# Shaping a nanobody against a glutaredoxin family protein

The target, a glutaredoxin family protein from an Actinomycetes bacterium: MQSITVRLIGKPGCHLCDEANLVIEQVVKSFSNVVVEHRNLSEKTEWESEYGDKIPVIHIDDQEFAYWRVDAGALADELLSRGGLPEASESE

The starting nanobody: QVQLQESGGGLVQAGGSLRLSCAASGNLEGFLEVGWYRQAPGKERELVAGITLNGKFVYADSVKGRFTISRDNAKNTVYLQMNSLKPEDTAVYYCAVAELDDDVLFQLDFYWGQGTQVTVSS

Folding the sequences together gives this model.
């Protein structure tokens, strides 16, 4: 089964990163095949040079999706369009 | 609370076609996704095809080129045209919609129909 990766690239002490993470974590809970990856801007020189002034940067499967803030509806719509699967049903 | 009713399932020979319909009790515009899922016995439910709020069409790789999703907003109905059917397409097919929960921030709610059986014989 193929999973979708939502990557947040940020740094410690970044308030916008914390806010974006809250949205990402809550939206992703509704899907059974989506994982969240937290990465530090400093892990790659290319990230520092490209993203240094616009963190957090959010990637979905290695493609830039958003930066600074993420809208819950837009994230959910994008995950659904990439084949995100509902978490096991509780009630129907 | 939208209610969904599937129809159009049945027994069909391999290579045949079926058209599934999903009638909604209310307006389908505004949902993050309207789509078809399927579940074979002992397997996980999987996405077959969907239409997202931004108008994108999504298809599982296993059905691309064979299945077509469409909708008629005036009738609040979603269709799945299934051509070149194979025995491995045998499953219960469910219509579903997704939206953001009113009470739990950023959580999605999925609303499901009761399902319609599609059986493809060899």
């Amino acid at each position: 089964m193929q999973s979708i990766t939502v990557r947040l690239i940020g740094k410690p002490g970044c308030h916008l990163c914390d806010e974006a993470n809250l949205v990402i974590e809550q939206v992703v809970k509704s899907f059974s095949n989506v994982v969240v990856e937290h990465r530090n801007l400093s892990e790659k020189t290319e990230w520092e040079s490209e993203y240094g002034d616009k963190i957090p940067v959010i990637h979905i499967d290695d493609q830039e999706f958003a930066y600074w803030r993420v809208d819950a509806g837009a994230l959910a719509d994008e995950l659904l369009s990439r084949g995100g699967l509902p978490e096991a049903s509780e009630s129907e | 609370q939208v209610q969904l009713q599937e129809s159009g399932g049945g027994l069909v020979q391999a290579g045949g076609s079926l058209r599934l319909s999903c009638a909604a009790s209310g307006n389908l515009e505004g949902f993050l996704e309207v789509g078809w899922y399927r579940q074979a016995p002992g397997k996980e439910r999987e996405l077959v095809a969907g239409i997202t709020l931004n108008g994108k069409f999504v298809y599982a790789d296993s059905v691309k080129g064979r299945f077509t999703i469409s909708r008629d907003n005036a009738k609040n109905t979603v269709y799945l045209q299934m051509n070149s059917l194979k025995p491995e397409d045998t499953a219960v097919y469910y219509c579903a919609v997704a939206e953001l929960d009113d009470d739990v921030l950023f959580q999605l709610d999925f609303y499901w129909g009761q399902g319609t059986q599609v059986t493809v014989s060899s």

The site spans two helical stretches of the target, around Gln26 to Ser30 and Ala72 to Ser81, and loop residues including Phe31 and the tail from Gly83 onward. All structures and binding outcomes here are computed, and none has been checked by measurement.

Numbering is sequential along each chain, and residues belong to the nanobody unless marked as the target's. Each step modifies the best design so far, called the incumbent.

## The binding loops and the target's helices

Step 1: Does Leu32Phe + Phe106Arg + Leu108Phe + Phe110Pro bring a gain in affinity?

Result: No, predicted affinity falls. Neither the starting design nor this variant of CDR1 and CDR3 docks convincingly, so contacts cannot explain the difference.

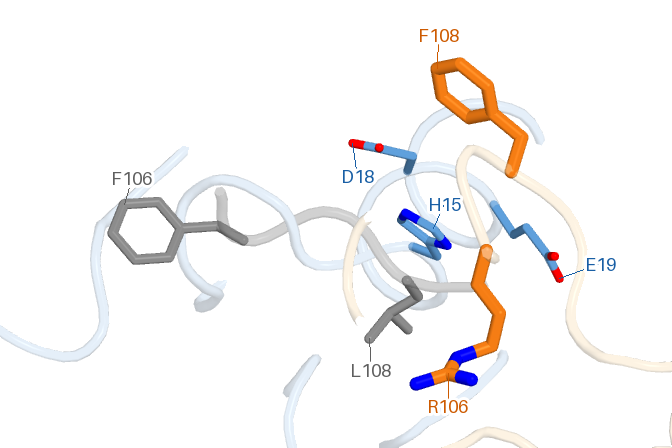
Leu108Phe + Phe106Arg near target His15, Asp18 and Glu19, with the old binder laid onto the new pose (old side chains gray, new ones orange, target blue). The close-ups each come from a single predicted structure, whose polar contacts are dashed; a bond that most other predictions lack is treated as absent in the text.

Step 2: Does Thr52Phe strengthen the nanobody's hold?

Result: Yes, modelled binding strengthens, and the change is kept. A credible pose appears, with Phe52 of CDR2 against target Leu80 and Ser81. The ring probably offers this helix a broader nonpolar surface than threonine can.

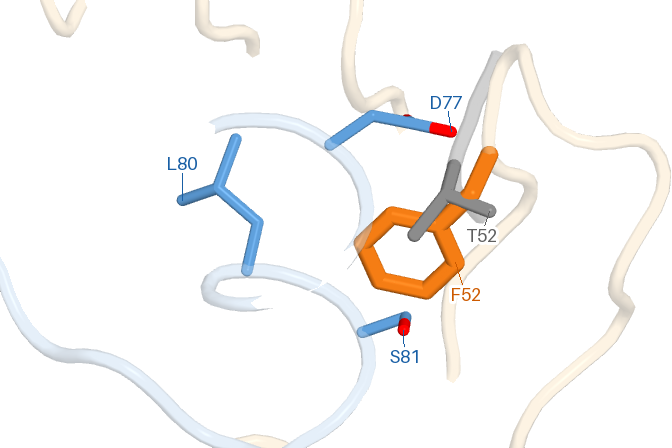
Thr52Phe beside target Asp77, Leu80 and Ser81.

## CDR3, CDR1 and the target's helices and tail

Step 3: Is Phe110Ala likely to harm binding?

Result: No, it is predicted to help, and it is carried forward. In CDR3, Phe110 lies against target Leu80 and Pro86. Alanine keeps the proline contact and adds backbone hydrogen bonds with target Ser89. Trp112 and Leu100 gain contacts, while CDR2 loses hydrogen bonds to target Asp77. The smaller side chain may let the tail approach the nanobody's backbone.

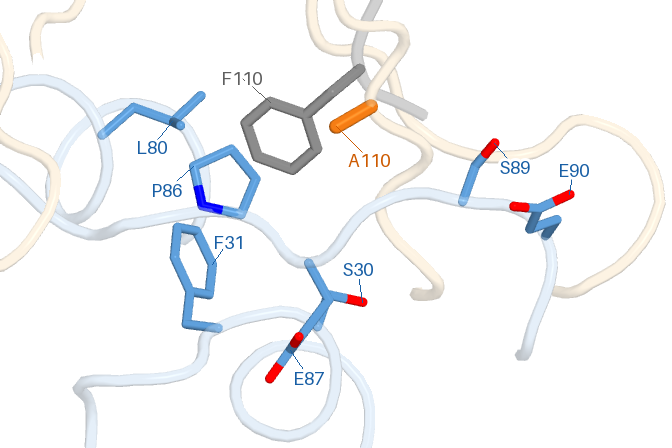
Phe110Ala among target Leu80, Pro86 and Ser89.

Step 4: Is Ala110Asn a gain-of-affinity substitution?

Result: No, predicted affinity drops sharply. Alanine's fit against target Pro86 and Ser89 gives way to an uncertain pose. A larger, polar amide probably suits this spot less well than a methyl group.

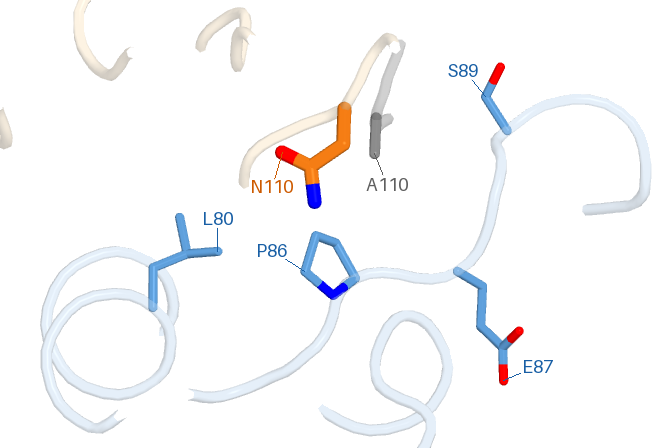
Ala110Asn, laid onto the earlier pose, near target Leu80, Pro86 and Ser89.

Step 5: Does Leu100Gln + Leu108Asn tighten the grip?

Result: No, computed binding is far weaker. The incumbent's Leu100 meets target Ala72, and its Leu108 nestles against target Ser30, Phe31 and Leu80. The variant cannot be placed reliably. Lost hydrophobic packing is a plausible cause, though neither change can be singled out.

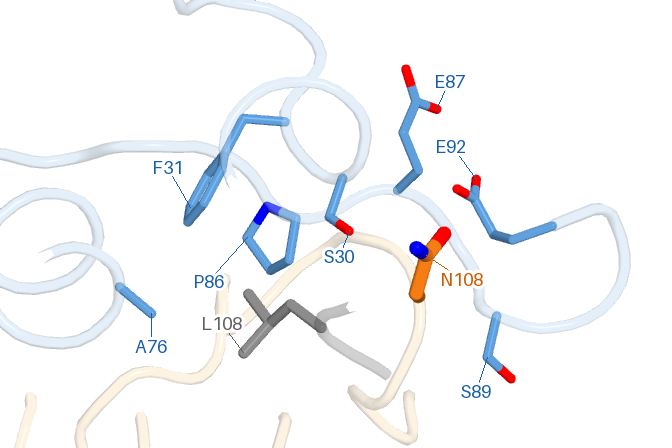
Leu108Asn, laid onto the earlier pose, near target Ser30, Phe31 and Ala76.

Step 6: Is Phe106Asn + Leu108Ile likely to be harmful?

Result: Yes, it is predicted to be very harmful. Phe106 covers target Val23, Gln26 and Ala72 in the incumbent, whereas the variant has no dependable pose. Losing the ring, moving the side-chain branch at 108, or both could spoil the fit across the helices.

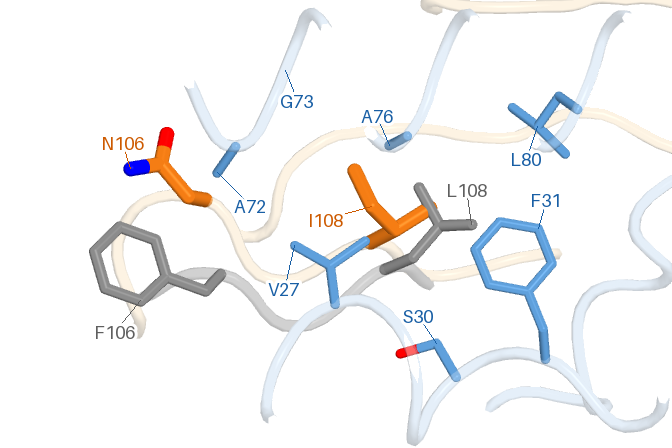
Phe106Asn + Leu108Ile, laid onto the earlier pose, near target Val27, Phe31, Ala72 and Leu80.

Step 7: Does Gln107Leu raise affinity?

Result: No, predicted affinity is about the same, and the incumbent stays. Either side chain only grazes target Ser30, so leucine probably has little to bury. Elsewhere, Leu32 slips off target Leu80.

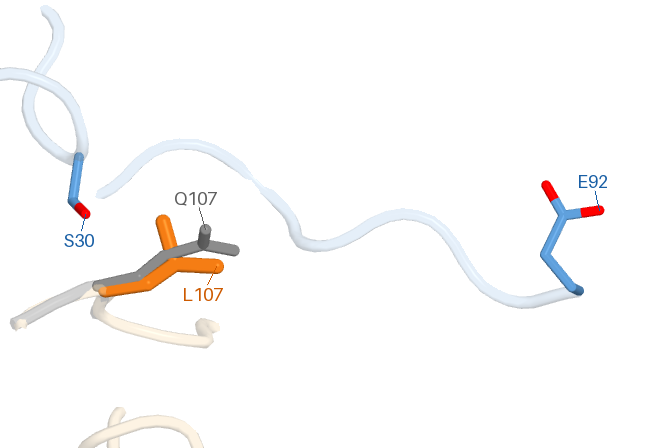
Gln107Leu near target Ser30 and Glu92.

Step 8: Does Asp109Gln strengthen the hold?

Result: No, modelled binding stays roughly where it was, and the change is dropped. Glutamine turns simple contact with target Ser89 into a hydrogen bond, but Ala110 loses its backbone pairing with that serine. These and other gains and losses may cancel.

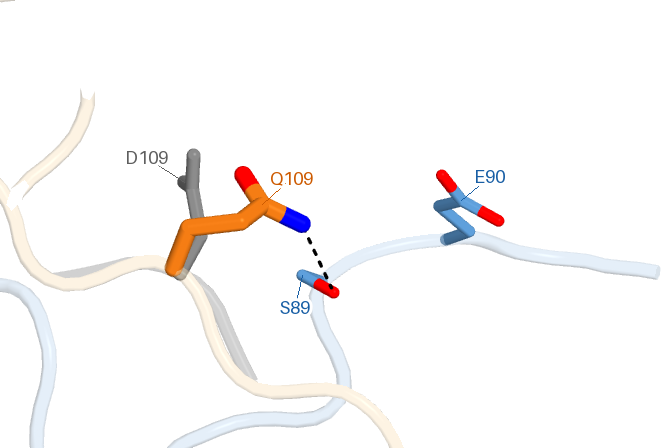
Asp109Gln beside target Ser89 and Glu90.

Step 9: Is Leu32Met likely to hurt binding?

Result: Yes, the predicted loss is large. Leu32 of CDR1 rests on target Leu80, and with methionine the docking becomes uncertain. The more flexible chain may support the loops poorly, but the contact alone does not explain this, since steps 7 and 8 lose it harmlessly.

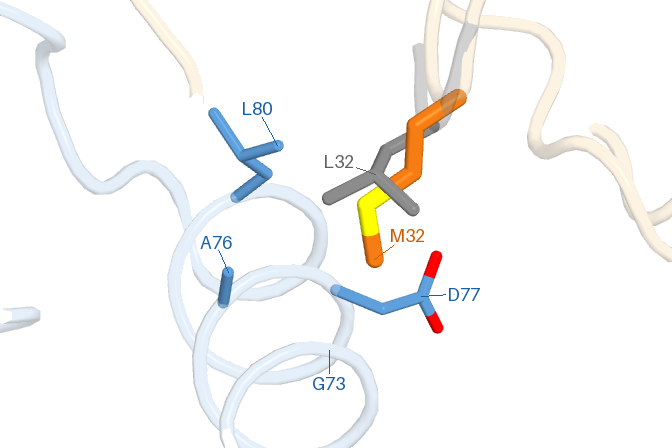
Leu32Met, laid onto the earlier pose, near target Asp77 and Leu80.

Step 10: Does Glu33Tyr + Asp109Leu bring a gain in affinity?

Result: Yes, predicted affinity improves greatly, giving a new incumbent. Position 33 still meets target Leu80, and 109 still meets target Ser89. CDR2 gains contacts with target Asp77 and Ser81, while Leu32, Ala98 and Leu100 lose their packing. Removing negative charges near an acidic target may help, as may setting a ring against leucine, but the credit belongs to the pair.

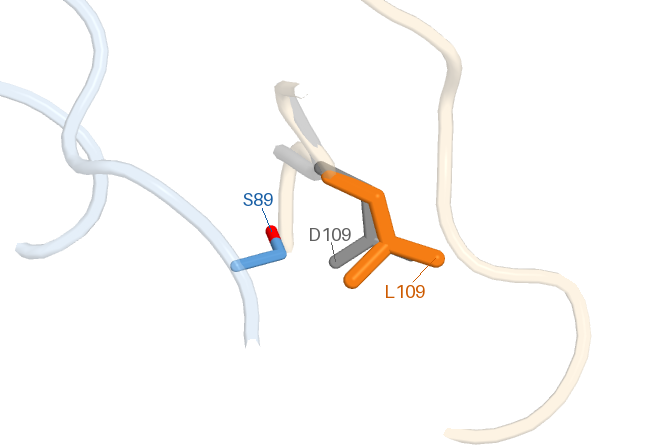
Asp109Leu beside target Ser89.

Step 11: Does Gln107Glu + Ala110Val make binding stronger?

Result: No, it is predicted to become much weaker. Position 107 remains peripheral, and valine retains alanine's contacts with target Pro86 and Ser89. Despite some gains elsewhere, Phe106 loses target Val23 and Gln26, and Leu109 loses target Ser89. Extra bulk at 110 or the added negative charge could be responsible.

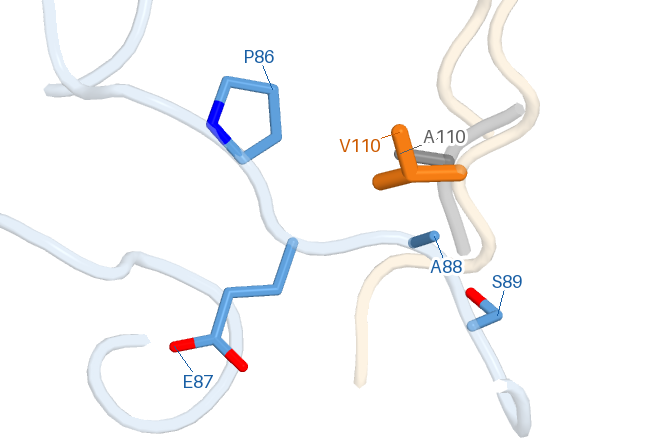
Ala110Val alongside target Pro86 through Ser89.

## CDR2 and the edges of CDR3

Step 12: Is Val58Thr likely to be harmful?

Result: No, it is predicted to be neutral, and the incumbent stands. Threonine preserves valine's contact with target Ser81 and adds a hydrogen bond to that residue's backbone. The bond may only repay the cost of taking the hydroxyl out of water.

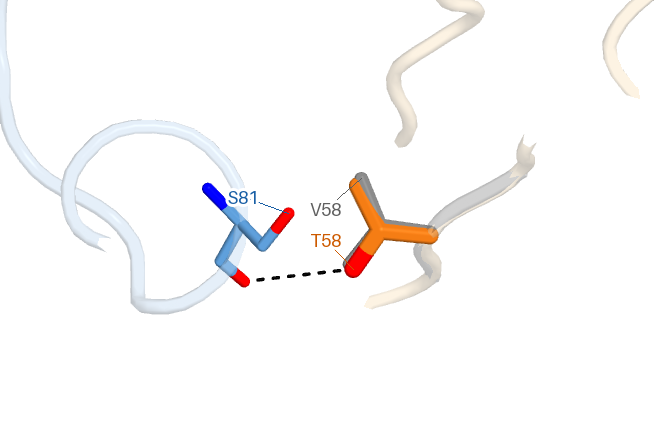
Val58Thr beside target Ser81.

Step 13: Does Ala98Val + Leu100Ala + Gln107Arg raise affinity?

Result: Yes, computed affinity improves, and all three are kept. Val98 reaches target Pro86, where alanine had no lasting contact. Position 100 gives up a glancing touch on target Gly73, Arg107 skims target Gln26 and Ser30 as glutamine did, and Leu108 gains packing with target Ser30. Better filling and a positive charge may both contribute.

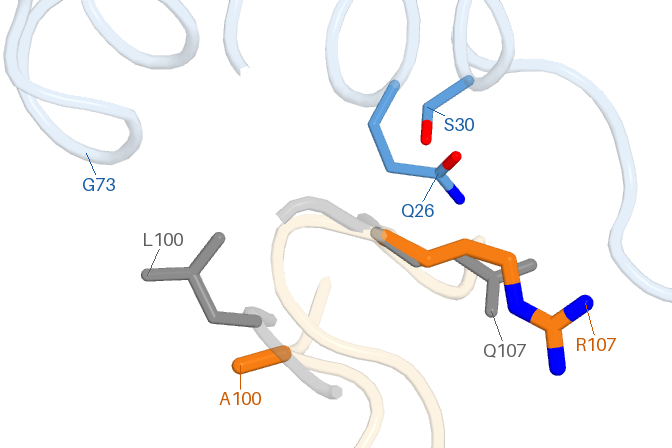
Gln107Arg + Leu100Ala near target Gln26, Ser30 and Gly73.

Step 14: Does Lys56Arg tighten the grip?

Result: No, predicted binding hardly moves, so lysine stays. Both positive side chains donate a hydrogen bond to target Ser81 and appear interchangeable.

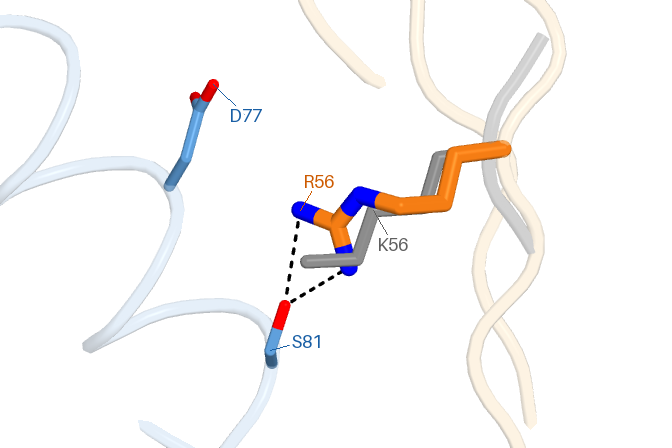
Lys56Arg near target Asp77 and Ser81.

Step 15: Is Leu53Ser likely to harm binding?

Result: No, its expected effect is neutral, and it is not adopted at this step. Neither residue makes lasting contact with the target, which probably explains the indifference.

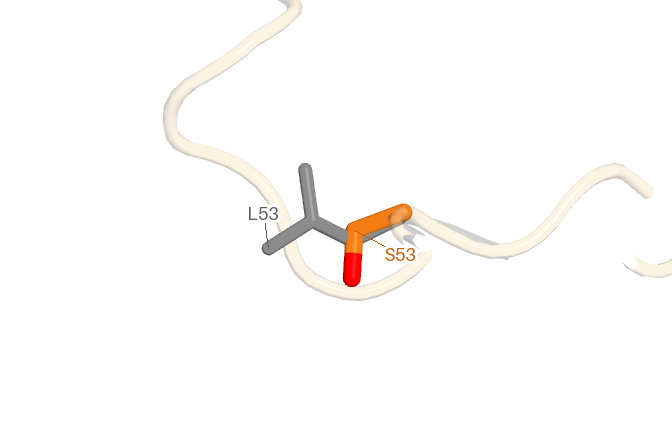
Leu53Ser, with no target residue close enough to draw.

Step 16: Is Leu53Ser + Val58Thr + Glu99Tyr + Val104Gly a gain-of-affinity combination?

Result: Yes, predicted affinity improves, and this becomes the incumbent. Thr58 again bonds to the backbone of target Ser81, positions 53 and 99 stay off the target, and 104 stops brushing target Gln26. Leu105 and the Phe106 backbone now engage that glutamine, and Val98 reaches target Leu80. Lys56 loses its hydrogen bond and Phe106 some packing. Since the first two changes were neutral alone, Tyr99 or Gly104 may be reshaping CDR3, though neither is tested separately.

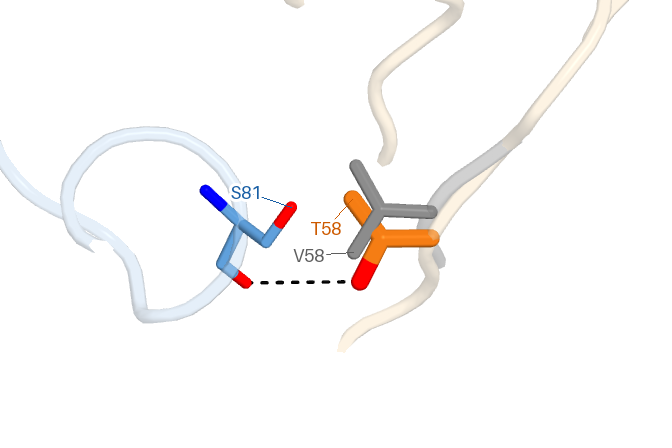
Val58Thr next to target Ser81.

Step 17: Does Phe52Leu strengthen the hold?

Result: No, modelled binding weakens. Phenylalanine spans target Asp77 and Leu80, but leucine reaches only the aspartate. Leu32 picks up both, yet Thr58 loses its hydrogen bond and Leu108 and Tyr37 lose packing. As step 2 suggests, a broad ring seems to fit best here.

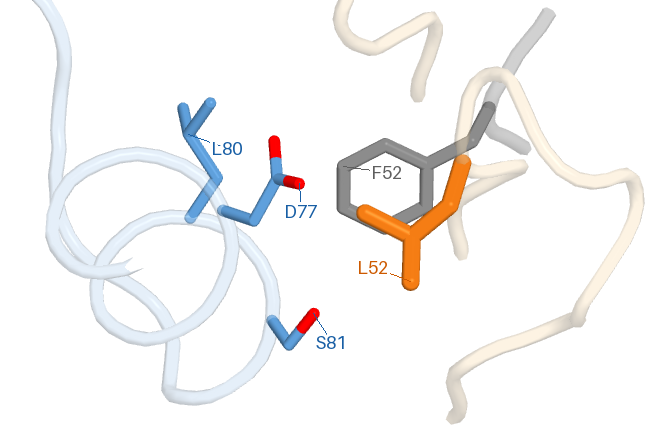
Phe52Leu beside target Asp77, Leu80 and Ser81.

## The whole interface

The best design comes from step 16 and is predicted to bind far better than the start. It carries Glu33Tyr + Thr52Phe + Leu53Ser + Val58Thr + Ala98Val + Glu99Tyr + Leu100Ala + Val104Gly + Gln107Arg + Asp109Leu + Phe110Ala.

Its sequence: QVQLQESGGGLVQAGGSLRLSCAASGNLEGFLYVGWYRQAPGKERELVAGIFSNGKFTYADSVKGRFTISRDNAKNTVYLQMNSLKPEDTAVYYCAVVYADDDGLFRLLAYWGQGTQVTVSS

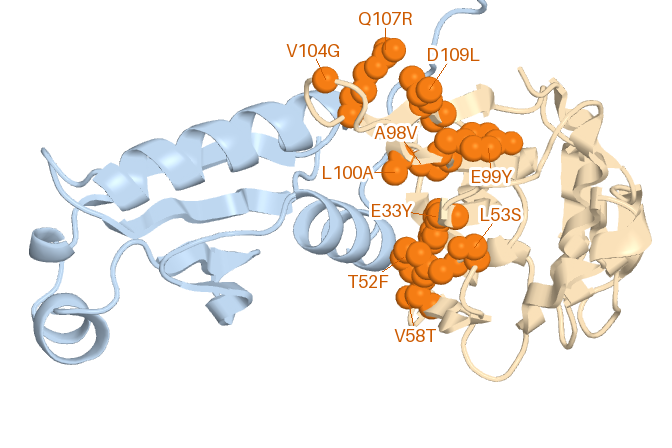
The final complex, with the target pale blue, the nanobody pale orange and side chains that differ from the start as orange spheres.

The predictions favor a binder that surrounds target Leu80 with aromatic and aliphatic side chains: Tyr33, Phe52, Val98 and Leu108. Phe106 extends that cover to target Val27, Ala72 and Ala76. Along the tail, they favor a small residue at 110, whose backbone pairs with target Ser89, while framework Tyr37 and Trp112 flank target Pro86.

They disfavor shrinking Phe52, enlarging Ala110, replacing Leu32 with methionine and, judging from combined changes, placing polar residues at 106 and 108 or acidic ones at 33, 107 and 109. Positions 53, 56 and 58 tolerate the swaps tried, and a new side-chain hydrogen bond alone brings no clear predicted gain.